Scientist: How does a helical binder cover exposed hydrophobic side chains while also satisfying a strand's backbone and a nearby acidic loop? That is the problem at this site on a polymerase nucleotidyl transferase domain-containing protein.

The target sequence is: MPDKGLGRKDIEDILHELKAGLRALYGERLVSVILYGSYARGEATDDSDIDVAVVLKGEVAPGREIDRMLDVTTDLSLEHNTLVGVIPVSVDALEKRNSPLLMNLRREGMSL

The starting 74-residue minibinder is: MDNEERLERAEKKIANLTKEFFKAIDEFKQAGKSKKDLKKIGKKVEDTFDNLMPAILIKYQFVVAIIAEKKRNQ

The predicted pose of the binder on its target:
């Protein structure tokens, strides 16, 4: 069997730490964190990155939001020796738009 | 996986998605003028861009993490 990457408990620990750090930054503006990609599909390997969508109230400027989150995501990536990549999405986009990312989040995303 | 391998993987993903995006643009330039054709091909351009943009933003985050790692190890 090929390598399977991080276990479910390890992923859950990383995602809880991420949510806590983002809660400190965003307060009630943070709606949820959603795991997607290979870990959510059960297809992850040791080479897989952790893909997370960060759902925020209000308008989302992706570059600004990522810059705001960078210390949290960088520290987490270093701590766990794996890449944690985040993509901010607005609640409105998640409810209404049909981009490939948003459709993947609805189909396979695992919310915390 | 070491940082150079992570960067190489991210760069290869961006290169592949860039190719798909420009292929969609080329198809749009060659499309007939029917309303249905333009809408279908325009959707493809949008979808390929929506795949590419996150990959670029994720590479940015990865570059930042590598720089931070180097500073901590000094």

Colleague: Its second helix lies across the hydrophobic surface, and its first approaches the loop. All structures and outcomes here are computed, not measured. Each variant is compared with the template, the best design so far.

Scientist: In helix 2, binder Leu57 rests against target Ile66 and Ile87, and binder Arg72 against target Leu78. Is L57D+R72Q likely to hurt the interaction?

Colleague: Yes, severely, by prediction. No reliable bound arrangement emerges. Burying a carboxylate against isoleucines is a plausible cause, though the two swaps aren't separated.

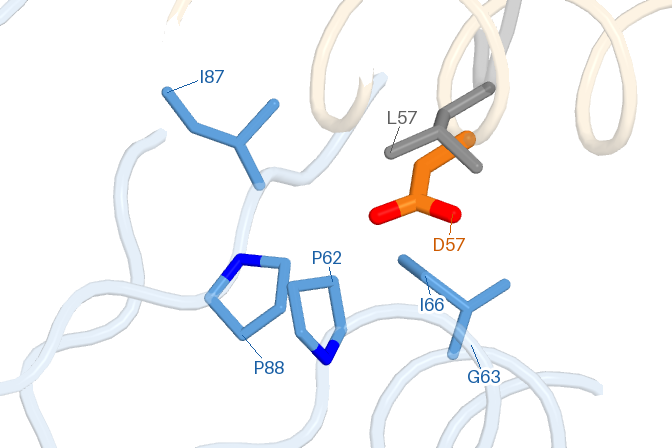
L57D near target Ile66 and Ile87, with the old side chain gray, the new one orange and target residues blue. Each close-up shows one of several predicted models, with close polar atoms joined by dashes; the text goes by what most predictions agree on, which may be fewer bonds.

Scientist: Binder Phe62 touches target Leu83. How would you categorise F62L?

Colleague: Strongly affinity-enhancing in the model, so it becomes the template. Leucine keeps that contact, while binder Gln61 loses target Leu70. The smaller side chain may let the helix settle better against the strand.

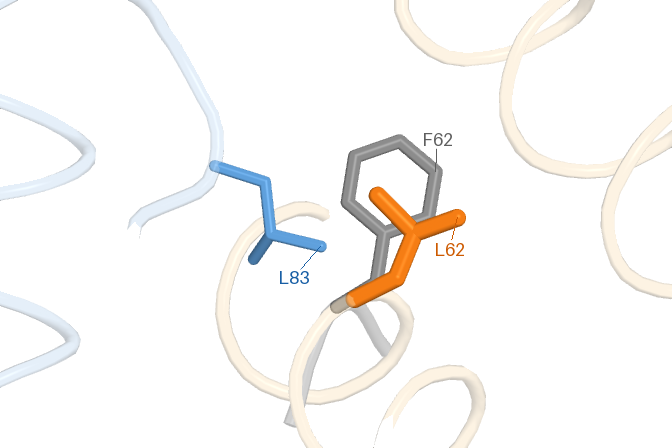
F62L beside target Leu83.

Scientist: Binder Lys12, in helix 1, has no lasting target contact. Gain, loss or no change from K12E?

Colleague: No change is predicted. Glutamate makes no steady contact either, which probably explains why reversing the charge is tolerated.

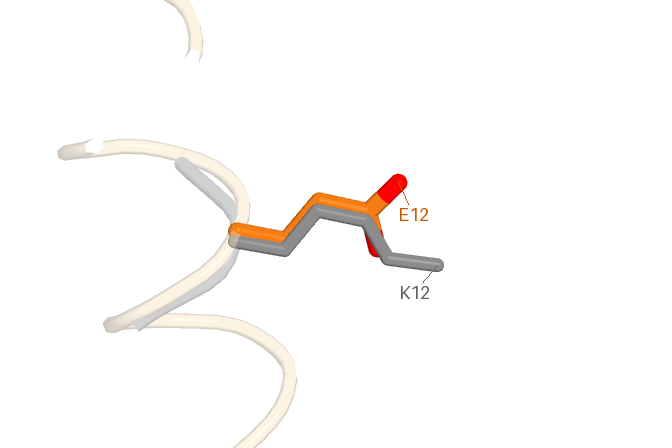
K12E, with no target residue close enough to draw.

Scientist: Binder Arg6 forms a salt bridge with target Asp49. Binder Gln61 touches target Ile66 and Val86, hydrogen-bonding to the latter's backbone. Does R6L+Q61N bind more tightly than the template?

Colleague: No, predicted binding is far weaker, with no dependable placement. Leucine cannot form the salt bridge, and asparagine may be too short to reach the backbone. Either could be responsible.

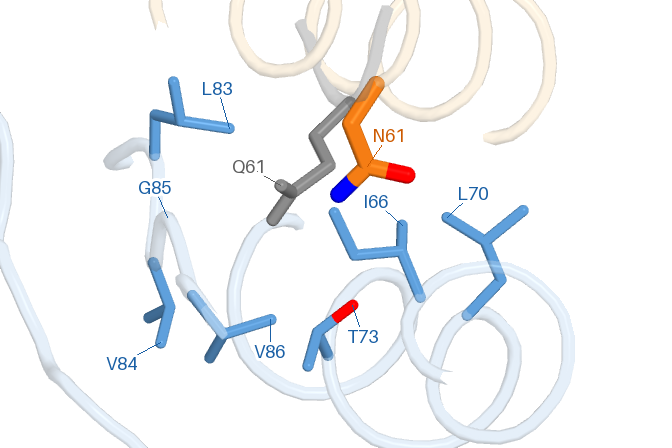
Q61N, overlaid on the earlier design's pose, near target Ile66 and Val86.

Scientist: Is R6A alone, removing that bridge to target Asp49, likely to hurt?

Colleague: Yes, it likely hurts greatly, and again the binder cannot be confidently placed. Losing the arginine is enough, probably because it ties helix 1 to the acidic loop. The cost of Q61N remains unknown.

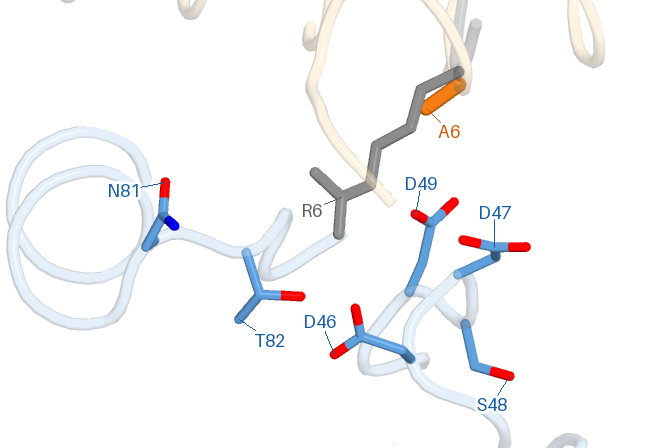
R6A, overlaid on the earlier design's pose, near target Asp47, Asp49 and Thr82.

Scientist: Binder Arg72 only grazes target Leu78 in this template. Which category fits R72F?

Colleague: Affinity-reducing, as computed. The ring finds no steady partner, although binder Arg6 gains contact with target Thr82. An exposed position may simply suit a charged side chain better.

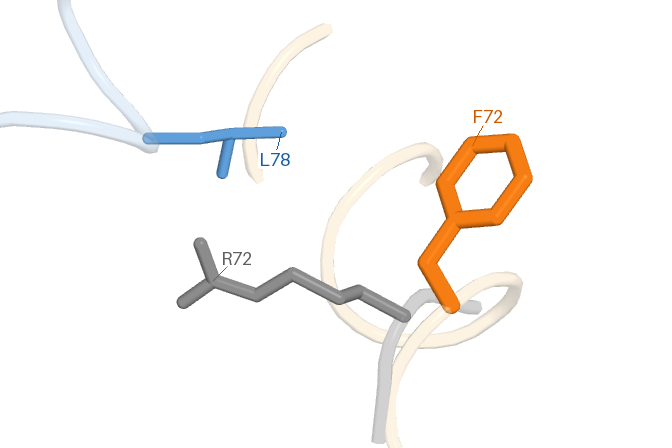
R72F beside target Leu78.

Scientist: Binder Glu69 also leans on target Leu78. Gain, loss or no change from E69W?

Colleague: Essentially no predicted change. Tryptophan touches target Ser77, Leu78 and Thr82 and hydrogen-bonds to the serine's backbone. Binder Val64 also reaches target Thr74, and binder Arg72 bonds to target Asn81. More contacts need not make a better design.

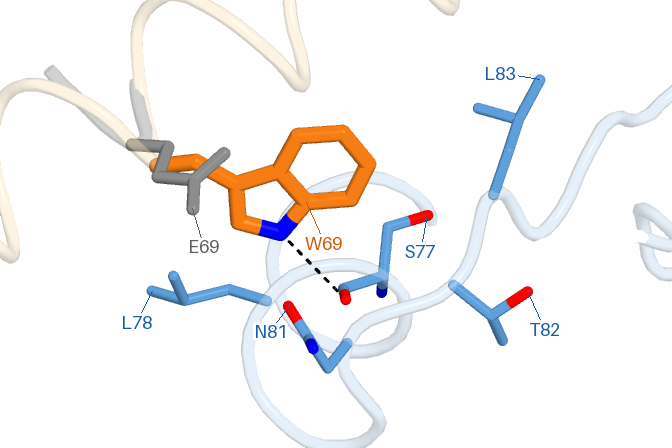
E69W near target Ser77, Leu78 and Thr82.

Scientist: Binder Val64 sits against target Leu70. Does V64G bind more tightly?

Colleague: No, modelled binding is weaker. Glycine just brushes target Leu70 and Thr74. Binder Tyr60 loses that leucine as binder Gln61 regains it, and binder Asn51 loses target Pro100. Glycine probably costs both packing and helix stability.

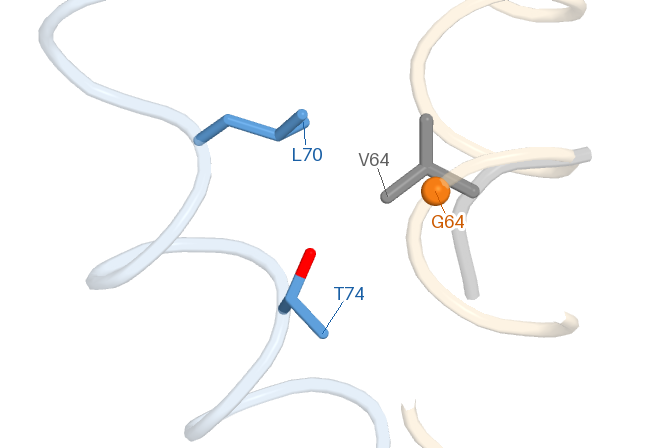
V64G near target Leu70 and Thr74.

Scientist: Binder Ala10, in helix 1, makes no steady target contact. Is A10K likely to hurt?

Colleague: No, it is predicted to help, and it joins F62L in the template. Lysine forms a salt bridge with target Asp49. Binder Arg9 trades its backbone hydrogen bond to target Asp47 for a salt bridge, and binder Arg6 meets target Thr82. Better charge matching with the loop is the likely reason.

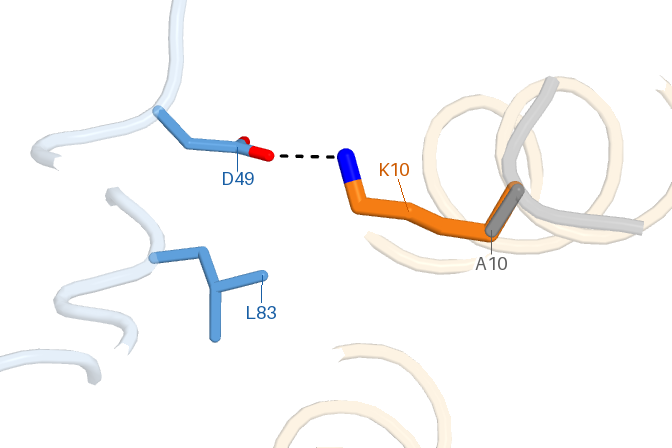
A10K near target Asp49 and Leu83.

Scientist: Binder Ala65 scarcely reaches target Thr74 and Leu78. How would you categorise A65V?

Colleague: Affinity-neutral in the prediction, so the template stands. Valine nestles against target Thr74, Ser77 and Leu78, but the fuller packing brings no evident benefit.

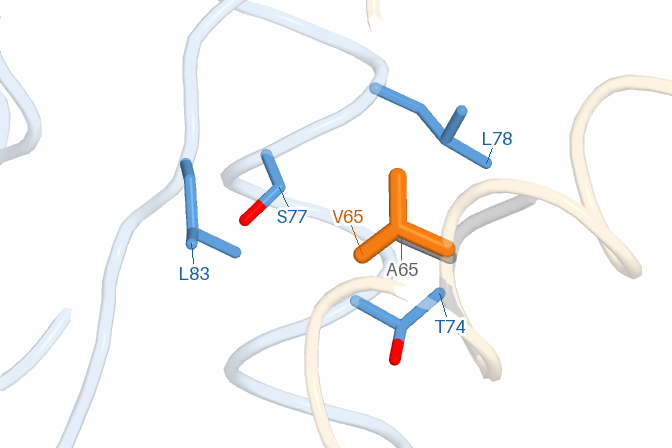
A65V near target Thr74, Ser77 and Leu78.

Scientist: Binder Ile58 lies over target Gly85 and Ile87, while binder Gln61 touches target Ile66 and bonds to the backbone of target Val86. Gain, loss or no change from I58L+Q61I?

Colleague: A large predicted loss, leaving no trustworthy complex. Isoleucine's side chain cannot supply that hydrogen bond, and leucine may fit the strand differently. Their shares can't be assigned.

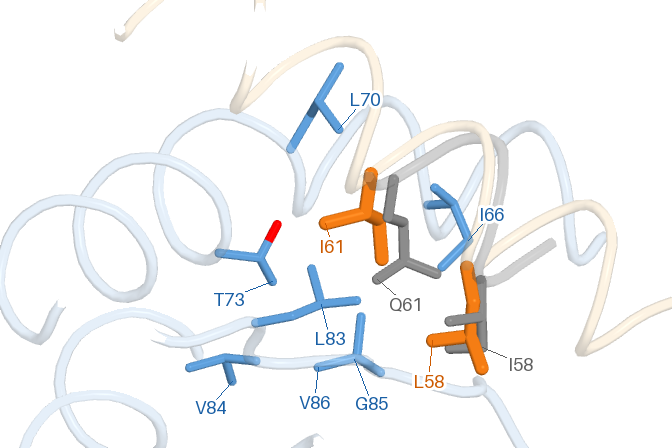
I58L+Q61I near target Ile66, Gly85 and Val86.

Scientist: Returning to binder Glu69, against target Leu78, does E69L bind more tightly?

Colleague: No, expected binding is essentially unchanged. Leucine keeps the contact, though some others go, including binder Arg9's bridge to target Asp47. This position appears to accept quite different chemistry.

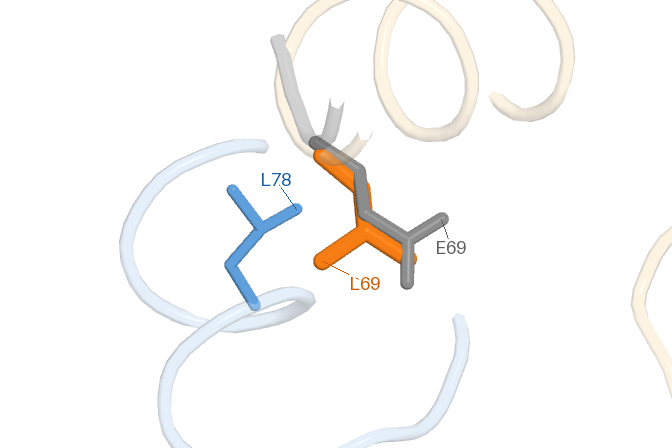
E69L beside target Leu78.

Scientist: Binder Lys10 pairs with target Asp49. Is K10V likely to hurt?

Colleague: Yes, the predicted harm is large. Valine has no steady partner, binder Arg9 reverts from salt bridge to backbone bond, and binder Leu57 loses target Ile66. Lost charge probably matters, but alanine lacked it too, so valine's poorer fit in a helix may add to the cost.

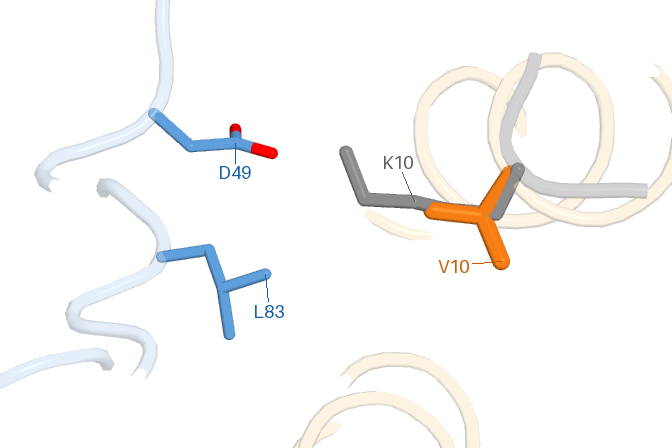
K10V near target Asp49 and Leu83.

Scientist: Binder Lys12 has no regular target partner, and binder Ile58 covers target Gly85 and Ile87. Which category fits K12E+I58F?

Colleague: Affinity-reducing in the model. Glutamate stays unengaged, while phenylalanine additionally reaches target Asp51 and Val86. Binder Arg6, Gln61 and Leu62 lose their packing against target Thr82, Val86 and Leu83, respectively. Since K12E was neutral on an earlier template, the likelier cause is the ring displacing its neighbours.

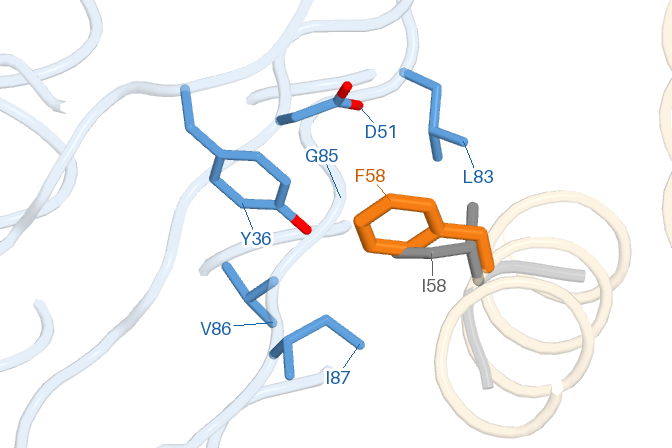
I58F near target Asp51, Gly85, Val86 and Ile87.

Scientist: Binder Val64 still contacts target Leu70. Gain, loss or no change from V64A?

Colleague: No appreciable change is predicted. Alanine preserves the contact. Set beside the glycine variant, this suggests a methyl group suffices for packing and helix support.

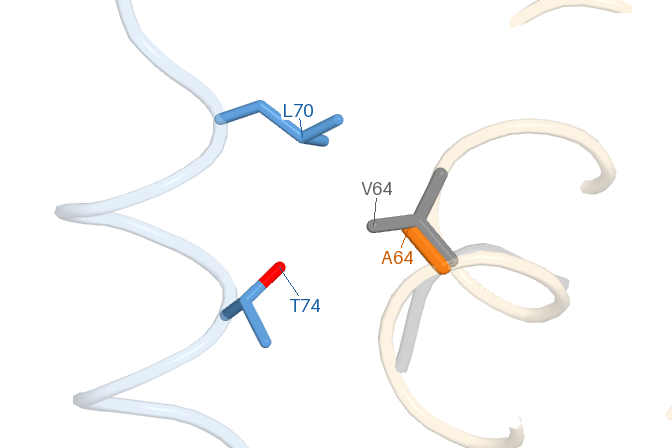
V64A near target Leu70 and Thr74.

Scientist: Binder Pro54 touches target Ile87, and binder Ala65 skims target Thr74 and Leu78. Does P54E+A65V bind more tightly?

Colleague: Yes, it is predicted to, and both swaps enter the template. Glutamate keeps target Ile87 and hydrogen-bonds to target Tyr36, while valine meets target Thr74, Ser77 and Leu78. Salt bridges to target Arg97 and Asp75 disappear, as does packing against target Ser99. A65V alone was neutral, which points to P54E, possibly in cooperation with it. The new bond may help, as may removing proline from a helix.

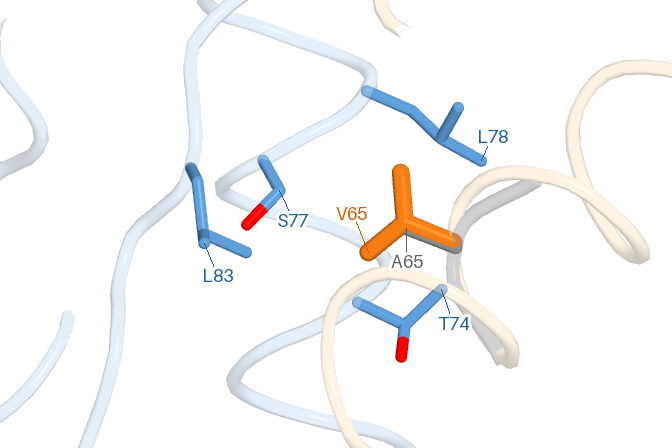
A65V, from P54E+A65V, near target Thr74, Ser77 and Leu78.

Scientist: Binder Tyr60 rests on target Ile66 and Leu70 and hydrogen-bonds to target Asp67. Is Y60R likely to hurt?

Colleague: No, the predicted interaction stays about the same. Arginine forms a salt bridge with that aspartate, perhaps offsetting the lost packing.

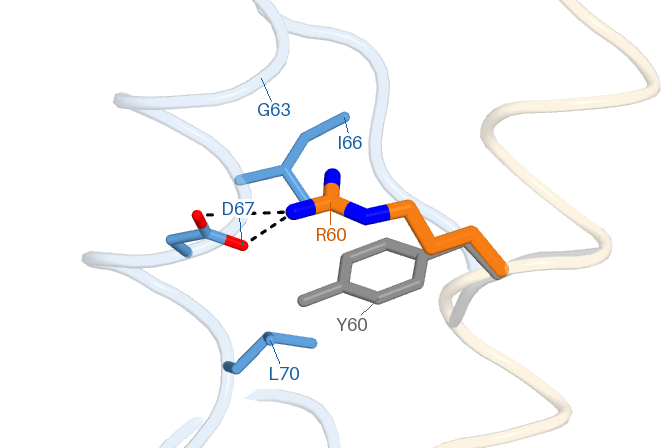
Y60R near target Ile66, Asp67 and Leu70.

Scientist: Which design is best overall?

Colleague: The one carrying A10K+P54E+F62L+A65V. It is predicted to bind far better than the start, with a confidently modelled interface.

Its sequence is: MDNEERLERKEKKIANLTKEFFKAIDEFKQAGKSKKDLKKIGKKVEDTFDNLMEAILIKYQLVVVIIAEKKRNQ

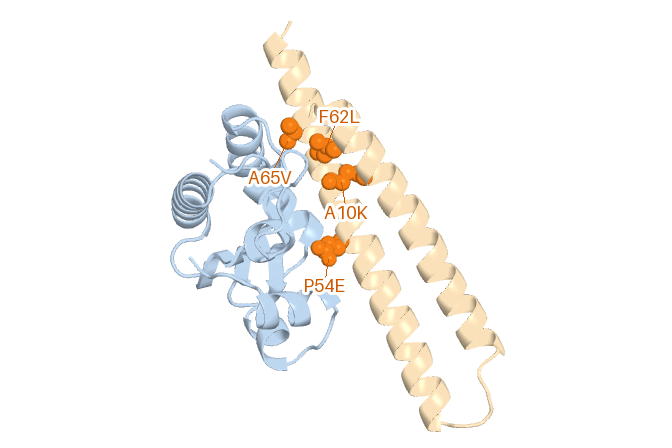
The final complex, with the target pale blue, the binder pale orange and side chains that differ from the start as orange spheres.

Scientist: What does this target want from a binder?

Colleague: The predictions favor a positive face on helix 1. Binder Arg9 and Lys10 pair with target Asp47 and Asp49, and binder Arg6 ends up against target Asn81 and Thr82.

On helix 2, they favor medium-sized aliphatic side chains, with binder Leu57, Ile58 and Leu62 covering target Ile66, Ile87 and Leu83. Polar partners sit among them: binder Glu54 for target Tyr36, and binder Gln61 for the backbone of target Val86. Support for binder positions 54, 57, 58 and 61 comes only from paired swaps, so it is less certain. Positions 60, 65 and 69 tolerate the alternatives tried, and 64 takes alanine or valine.

The predictions argue against removing the binder's positive charge at 6 or 10, placing glycine at 64, or using phenylalanine at 62 or 72. An acid at 57 and an aromatic ring at 58 are probably best avoided too.